The target was a UspA domain-containing protein from an unclassified Escherichia.

Target sequence: MYRNIVIPVNVFSRDDREQAFLHAQFFANVSSGHVHLLGFIPEYLRVLERGYISDMHRFKEGLRGQAVCRLAHIAEQLVLPEGFIHTYVHFGTLPEGIKELAEQQLADVIVLGATQELGFIDMLRQFSVPLLVI

Starting nanobody (numbered sequentially, not by an antibody scheme): QVQLVESGGGLVQAGGSLRLSCAASGSIFSIYAMGWYRQAPGKQRELVAVITRGGIPDYADSVEGRSTISSDNAKNTVYLQLSSLKPEDTAVYYCNALLELPSGLYSFERYWGQGTQVTVSS

Predicted complex (target, then binder):
Amino acid sequence: MYRNIVIPVNVFSRDDREQAFLHAQFFANVSSGHVHLLGFIPEYLRVLERGYISDMHRFKEGLRGQAVCRLAHIAEQLVLPEGFIHTYVHFGTLPEGIKELAEQQLADVIVLGATQELGFIDMLRQFSVPLLVI
Amino acid sequence: QVQLVESGGGLVQAGGSLRLSCAASGSIFSIYAMGWYRQAPGKQRELVAVITRGGIPDYADSVEGRSTISSDNAKNTVYLQLSSLKPEDTAVYYCNALLELPSGLYSFERYWGQGTQVTVSS
């Protein structure tokens, strides 16, 4: 049932992901499933990428590099067998990234933290992948 | 498909310094970032420092102000300078590489070295 689990991760957040990770680990372990961590950059930082070309290009590369490296570190907090944790970084809007990854990986469920913004849930409801809010 | 070889570990007194090196070989053109993790006995492996191929570093809070990561891209080698060492810095230090996979999403695969022991005595 839980063969492919998508978890969006704000890589610049201090928010505790403990409960989402514990539940995802349990579901993946009982199903021999994979966890797909989708790192994203919060909107206020993405807006800063729309600056002048020379200055914004270096800022944009730095922000993307930090996001990649922070997600890799966050992934170490998951306890799953080797090869069952996958990381992806999305630099566009979060709903679009979740939809694309869920389609690409044939996701069975999307796990959202209880403190995440719920404003995009209506967009995700047009997508037939179950949502689990913890 | 990269091999990572660490060096520079050893025994040092508290307050001292060490410089760790990690040389990468193999499919090096796919390397996006390299860095260092450490694992003390009975603890989880934790990030120490990482640097992208473009030279952008990031550091864990536990070593803030006491470490410097740098790279020599011509040699495919990263260096970690540790200073003001404390006994709690005692751990096996692992080199890590992130390789970018060909896909429409930025996806990455992680490779690890065998580790090098750092021991800080009182």

Every structure and outcome described here was computed, and none was measured.

## Variant 1: L98M and R110N

Swapping L98M and R110N into the starting nanobody was predicted to be probably deleterious, so the start remained the running best. The binder's Leu98 had rested against target Cys69 and Ala72, while its Arg110 formed a salt bridge with target Glu76. Asparagine cannot supply that positive charge, and methionine is more flexible than leucine. Either may have mattered, but the variant could not be placed reliably on the target.

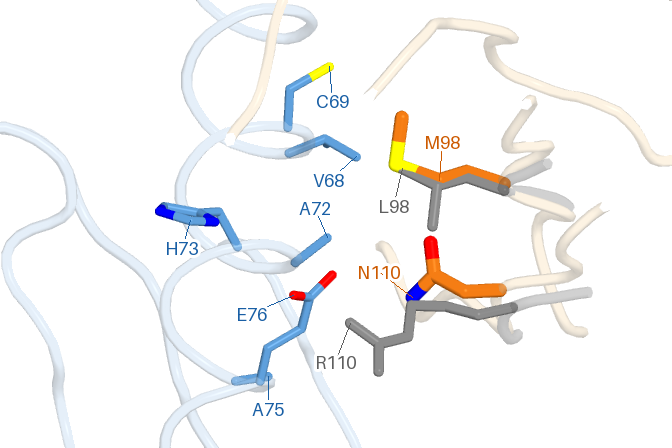
L98M and R110N near target Cys69, Ala72 and Glu76, with old side chains in gray, new ones in orange and target residues in blue. The close-ups each come from a single predicted structure, whose polar contacts are dashed; the text counts only contacts that most of the models share.

## Variant 2: I56V and F108N

The calculation disfavored I56V with F108N. In the start, Ile56 touched target Gly62, and Phe108 lay against target Val68 and Val89. The variant had no dependable binding geometry to inspect. A small polar amide seemed a poor substitute for a ring beside two valines, although shortening Ile56 could also have contributed.

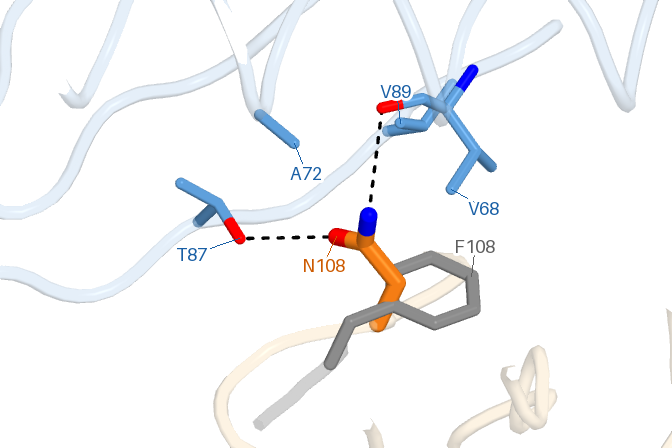
F108N beside target Val68, Ala72, Thr87 and Val89.

## Variant 3: Y32E and L98T

Y32E and L98T together were predicted to be deleterious. The binder's Tyr32 had covered Gly65 and Val68 on a target helix, with its Leu98 continuing the cover over Cys69 and Ala72. This largely nonpolar stretch presumably offered little to a charged glutamate or a short, polar threonine, but their placement was too uncertain to show it.

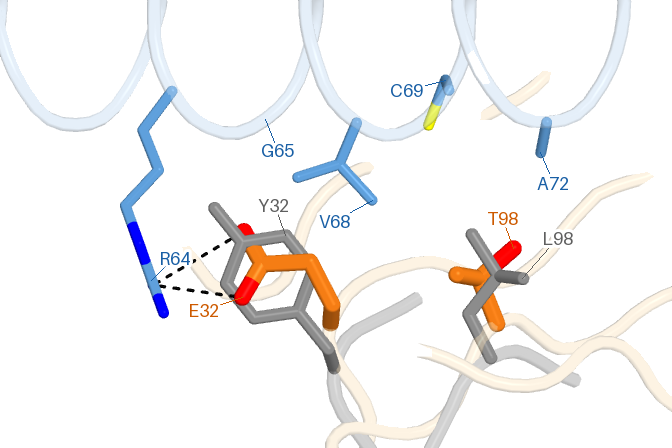
Y32E and L98T with target Gly65, Val68, Cys69 and Ala72.

## Variant 4: Y106F and F108L

The pair Y106F and F108L was disfavored relative to the start. Both positions belong to CDR3, the nanobody's third binding loop. Tyr106 had paired its backbone with target Val89 and leaned on Val89 and Phe91, while binder Phe108 met target Val68 and Val89. No trustworthy arrangement emerged for the variant, suggesting that hydrophobic side chains alone were not enough here.

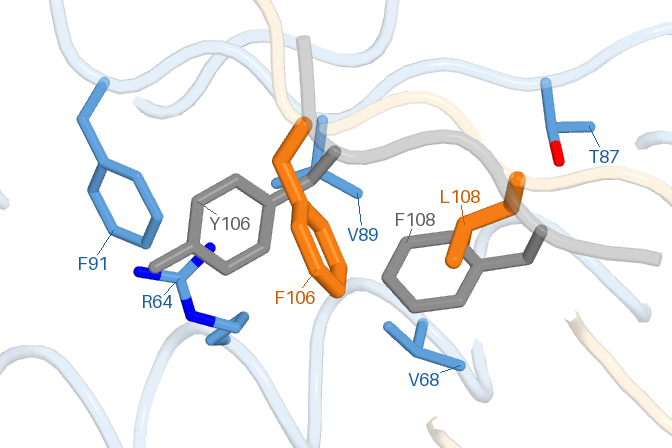
Y106F and F108L near target Val68, Val89 and Phe91.

## Variant 5: V50Y and S107R

V50Y with S107R was strongly favored by the calculation and became the running best. In CDR2, Tyr50 contacted target Cys69, as valine had. In CDR3, Arg107 kept serine's contact with target Tyr88 and added a hydrogen bond to target His86. The broad ring may have covered the helix better, and arginine reached farther along the target strand, but neither swap could be credited separately.

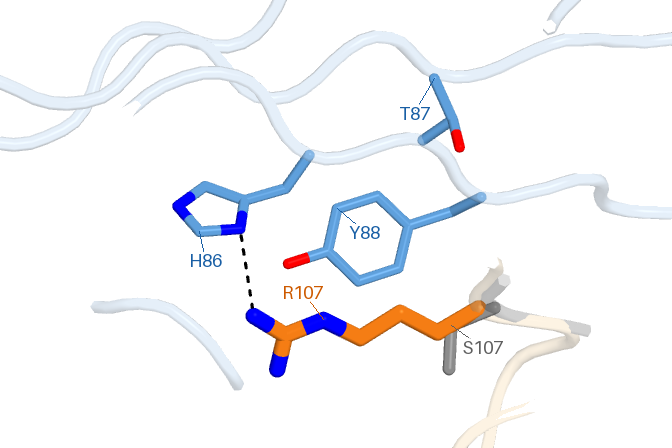
S107R alongside target His86, Thr87 and Tyr88.

## Variant 6: F108Y and R110L

Made on this new running best, F108Y and R110L were predicted to be highly deleterious. Phe108 had sat against target Val68 and Val89, its backbone hydrogen-bonded to target Thr87, whereas Arg110 now only grazed target Ala72, Ala75 and Glu76. The variant's position on the target was unresolved. Burying a hydroxyl among nonpolar groups and removing a positive charge near Glu76 were both plausible costs.

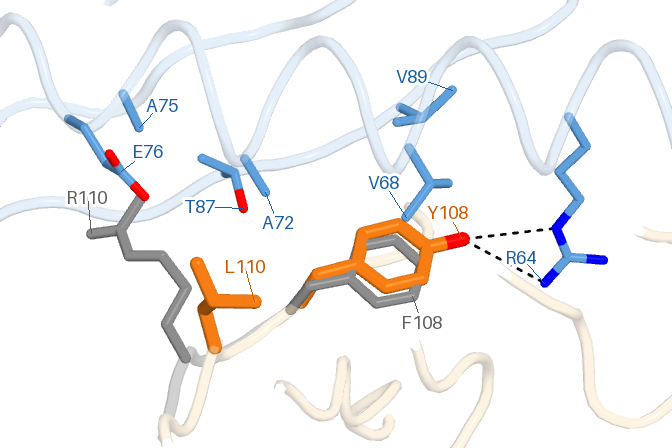
F108Y and R110L with target Val68, Ala72, Glu76 and Thr87.

## Variant 7: G104K

The single CDR3 swap G104K was predicted to be beneficial and was carried forward. Glycine had scarcely reached target Glu100 and Gln104; lysine lay against Glu100. The added surface and a positive charge near an acidic residue may explain the gain, although no salt bridge was modelled between them. Elsewhere, binder Tyr106 gained a hydrogen bond to target Arg64, and binder Arg45 lost a salt bridge with target Glu76.

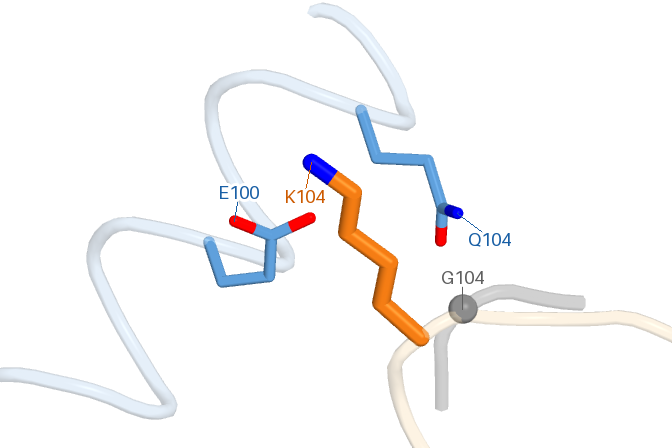
G104K next to target Glu100 and Gln104.

## Variant 8: Y106F and R107S

The calculation favored Y106F combined with the reversion R107S, and this variant became the running best. Phe106 kept the backbone pairing with target Val89, but its ring met target Val68 instead of Val89 and Phe91. The hydrogen bonds to target Arg64 and His86 disappeared, while Ser107 still touched target Tyr88.

Nearby, binder Phe108 gained contacts with target Leu71, Ala72 and Thr87, so better nonpolar seating of the loop may have outweighed the lost hydrogen bonds. Arg107 was evidently dispensable in this setting.

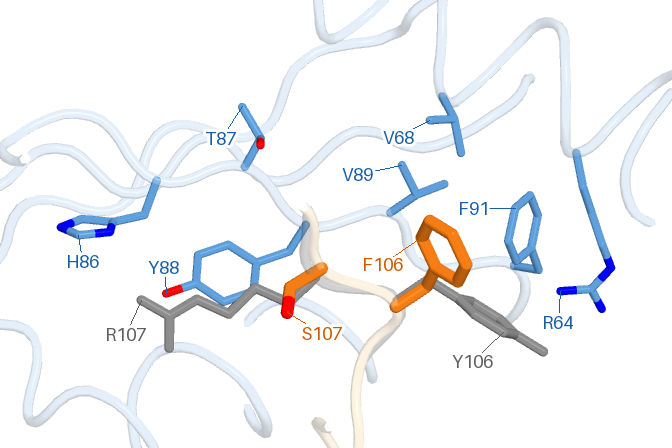
Y106F and R107S among target Arg64, Val68, His86, Tyr88 and Val89.

## Variant 9: L98I and R110W

L98I and R110W were disfavored and were not kept. Ile98 touched target Val68 and Cys69, where leucine had touched Cys69 and Ala72. Trp110 retained arginine's contacts with target Ala72 and Ala75 and reached Thr87, but replaced the salt bridge to Glu76 with a hydrogen bond. Binder Tyr32 and Tyr50 gained contacts, while framework residues Tyr37 and Leu47 lost theirs with target Glu76 and His73. The additions apparently did not repay the losses at that end of the helix.

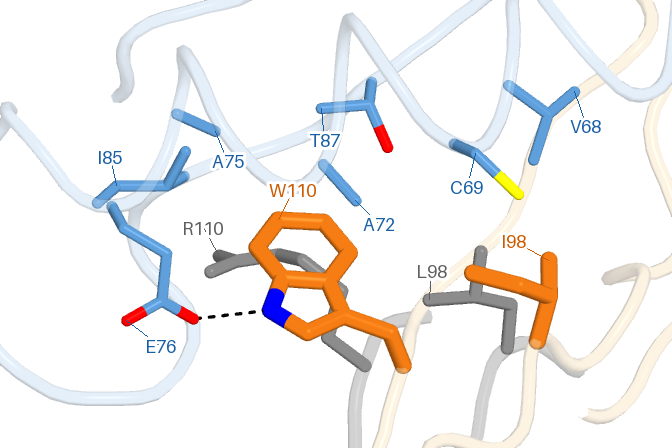
R110W and L98I with target Val68, Cys69, Ala72, Glu76 and Thr87.

## Variant 10: Y50L and L105F

A strongly deleterious effect was predicted for Y50L with L105F. Tyr50 had spanned target Cys69 and Ala72, but leucine reached only Cys69. Phe105 kept the contacts of Leu105 with target Tyr88, His90, Glu100 and Leu101 and added Leu38. Among other shifts, binder Leu98 left target Cys69, and binder Ser103 lost its hydrogen bond to target Gln104. Thinner cover of the helix or crowding by the new ring could have been responsible.

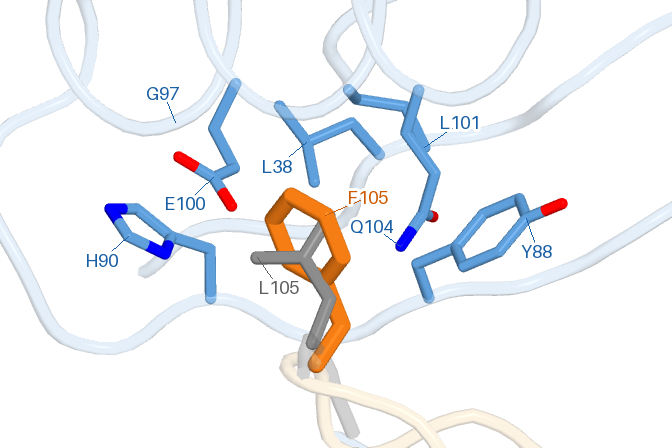
L105F amid target Leu38, Tyr88, His90, Glu100 and Leu101.

## Variant 11: F108L

On its own, F108L was strongly disfavored by the calculation. Leucine preserved the backbone hydrogen bonding to target Thr87, but of the ring's packing partners, target Val68, Leu71, Ala72 and Thr87, it retained only Val68. Binder Arg110 also left target Ala72 and Ala75 and hydrogen-bonded to the backbone of target Ile85. This isolated swap suggested that the broad phenyl ring filled the space between helix and strand in a way leucine could not.

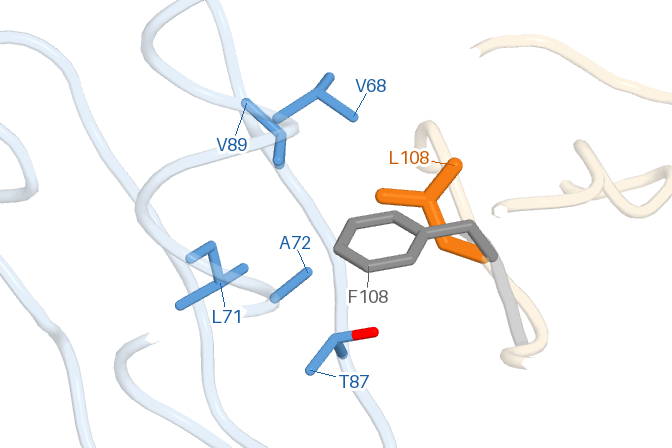
F108L facing target Val68, Leu71, Ala72 and Thr87.

## Variant 12: Y32F and D58N

Y32F in CDR1 and D58N in CDR2 were predicted to be highly deleterious together. Phe32 still covered target Gly65 and Val68 and also met Arg64, but lacked tyrosine's hydrogen bond to the Gly65 backbone. Asp58 had formed a salt bridge with target Arg70, whereas neutral Asn58 merely brushed target Gln66. Both swaps nearly preserved shape, so the lost polar interactions were the likely cause, despite a new hydrogen bond from binder Tyr50 to the Gln66 backbone.

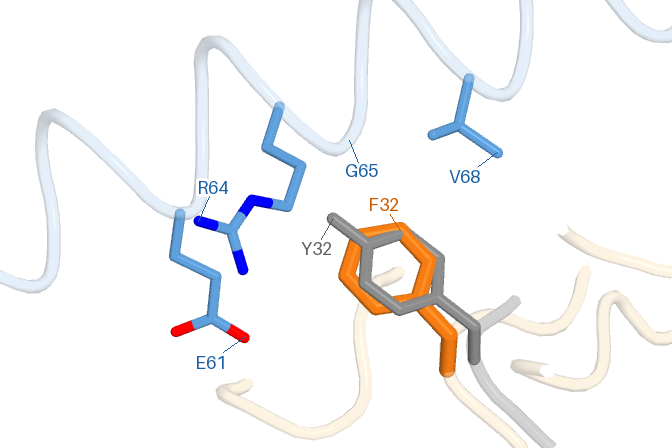
Y32F near target Arg64, Gly65 and Val68.

## Variant 13: Y50H and F108L

The calculation strongly disfavored Y50H with F108L. His50 kept target Cys69 but lost Ala72, and Leu108 again gave up packing against target Leu71, Ala72 and Thr87 while holding its backbone hydrogen bonds. Since F108L alone had already carried a large penalty, this variant said little about histidine itself.

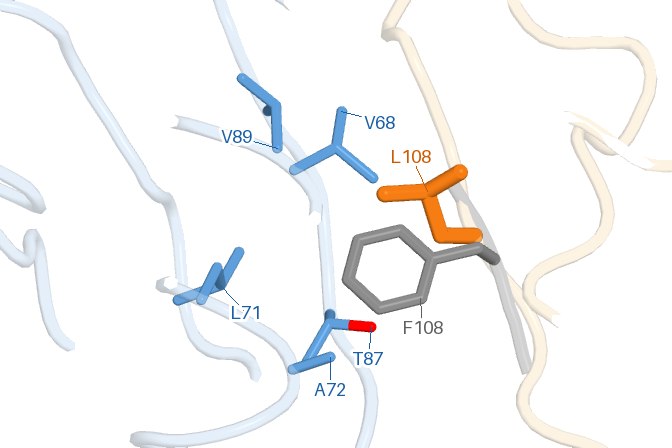
F108L with target Val68, Leu71, Ala72, Thr87 and Val89.

## Variant 14: Y32F and L98P

Combining Y32F with L98P was predicted to be severely deleterious. The swaps removed the hydroxyl that had bonded to the backbone of target Gly65 and the leucine that had covered target Cys69 and Ala72. Proline also restricts the backbone and lacks an amide hydrogen, so it may have distorted the base of CDR3. No reliable complex was obtained to confirm this.

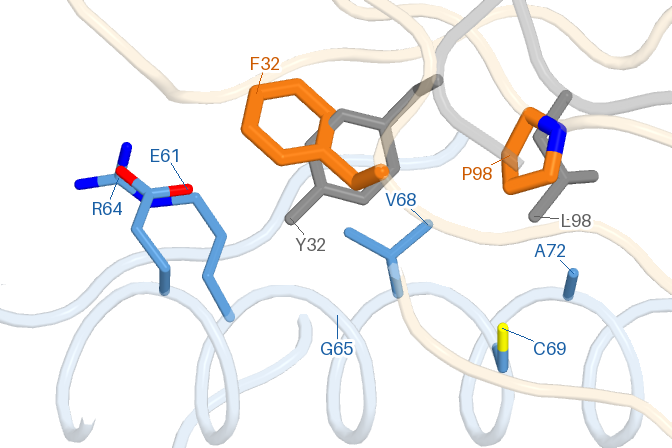
Y32F and L98P beside target Gly65, Val68, Cys69 and Ala72.

## Variant 15: D58E and L98Q

D58E and L98Q were heavily disfavored. Glutamate kept the charge with which Asp58 had paired with target Arg70, but its extra length may have spoiled the geometry. Glutamine introduced a polar amide where leucine had met target Cys69 and Ala72. With the variant's binding mode uncertain, both explanations remained tentative.

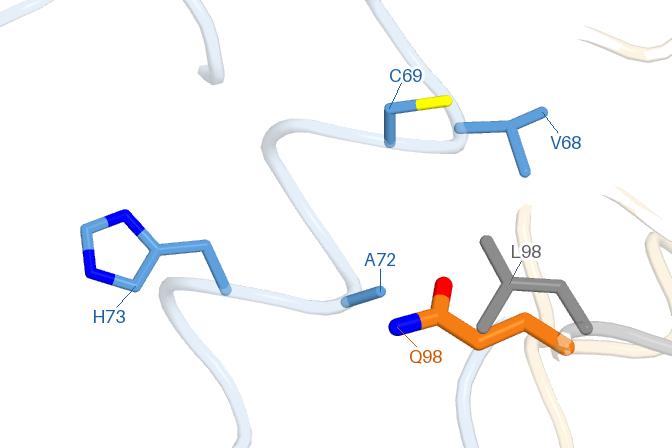
L98Q, superimposed on the running best's pose, near target Val68, Cys69, Ala72 and His73.

## Variant 16: L105I

L105I was predicted to be essentially neutral, and the running best kept its leucine. Isoleucine maintained contact with target Tyr88, Glu100 and Leu101 but no longer reached His90. This patch seemed to accept a differently branched aliphatic side chain of the same size, with little depending on the His90 contact.

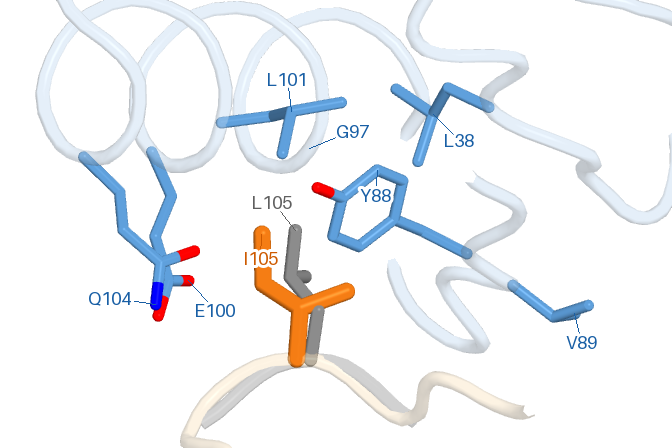
L105I among target Tyr88, Glu100 and Leu101.

## Variant 17: Y50V and L98Q

The reversion Y50V, paired with L98Q, was predicted to be strongly deleterious. Both original side chains had rested on target Cys69 and Ala72. Val50 kept only Cys69, and Gln98 made just a glancing contact with Ala72. Binder Tyr32, Tyr37 and Phe108 also lost packing against target Gly65, Glu76 and Leu71, respectively, though Phe108 gained Val89. Weakening the middle of the helix contact may have loosened the fit along its length.

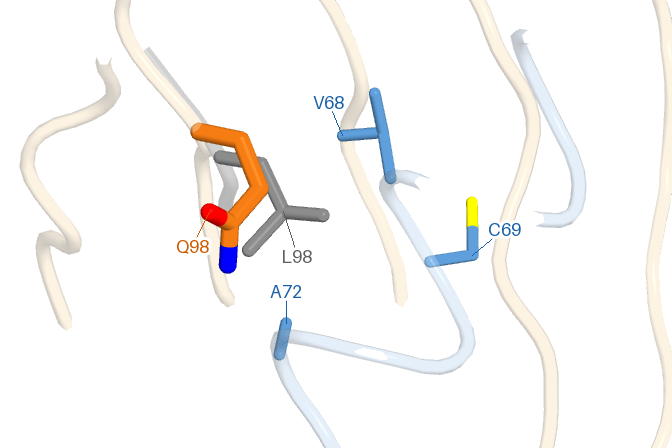
L98Q next to target Val68, Cys69 and Ala72.

## Variant 18: Y50K and F108Y

Y50K with F108Y was strongly disfavored by the calculation. Lysine replaced the ring over target Cys69 and Ala72 with a flexible, charged chain, and tyrosine added a hydroxyl where Phe108 had nestled among target Val68, Leu71, Ala72 and Thr87. The variant could not be positioned with confidence, but either swap might have required burying a polar group without a partner.

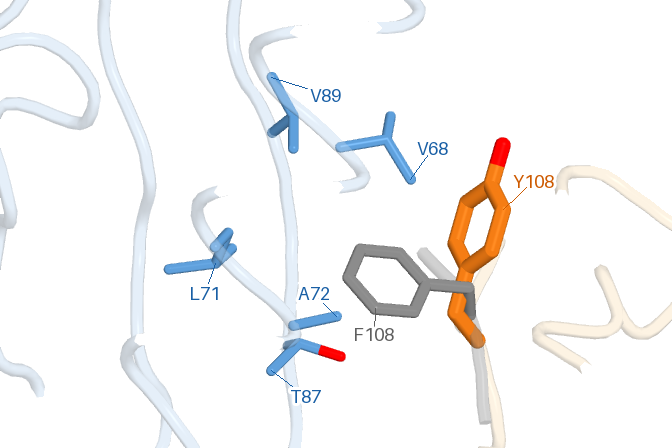
F108Y, overlaid on the running best's pose, with target Val68, Leu71, Ala72 and Thr87.

## The final design and the target's preferences

The best design overall was variant 8, which carried V50Y, G104K and Y106F, with position 107 back at serine. The calculation strongly favored it over the start, and its interface was predicted with confidence.

Final sequence: QVQLVESGGGLVQAGGSLRLSCAASGSIFSIYAMGWYRQAPGKQRELVAYITRGGIPDYADSVEGRSTISSDNAKNTVYLQLSSLKPEDTAVYYCNALLELPSKLFSFERYWGQGTQVTVSS

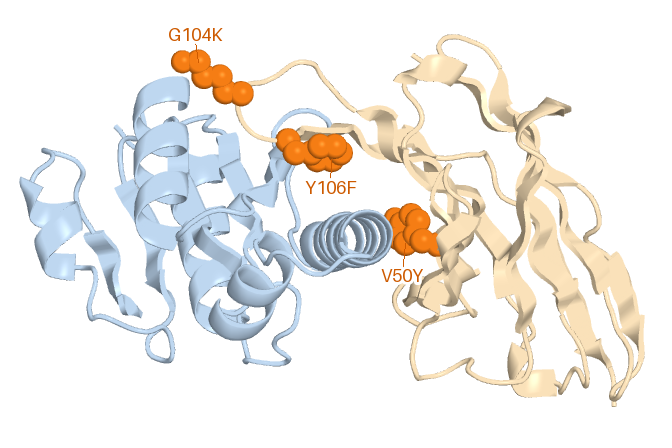
The whole final complex, with the target in pale blue, the binder in pale orange and the side chains that differ from the start as orange spheres.

The predictions favored close, largely nonpolar cover of the target helix around Val68, Cys69 and Ala72, joined to backbone pairing between CDR3 and target Thr87 and Val89. The clearest requirement on the binder was phenylalanine at 108. Tyrosine at 50 and leucine at 98 covered the helix, and every variant replacing either fared worse or probably worse, though always with a second swap present. Phenylalanine suited 106 alongside a small serine at 107, and either leucine or isoleucine served at 105.

Around this core, the predictions favored matched polar groups: binder Lys104 against target Glu100 and, on the evidence of paired swaps only, binder Tyr32, Asp58 and Arg110 facing the target's Gly65 backbone, Arg70 and Glu76, respectively. They argued against shrinking the core rings, placing charges or unpartnered polar groups on the nonpolar helix face, introducing proline at 98, and trading the salt bridges for neutral contacts.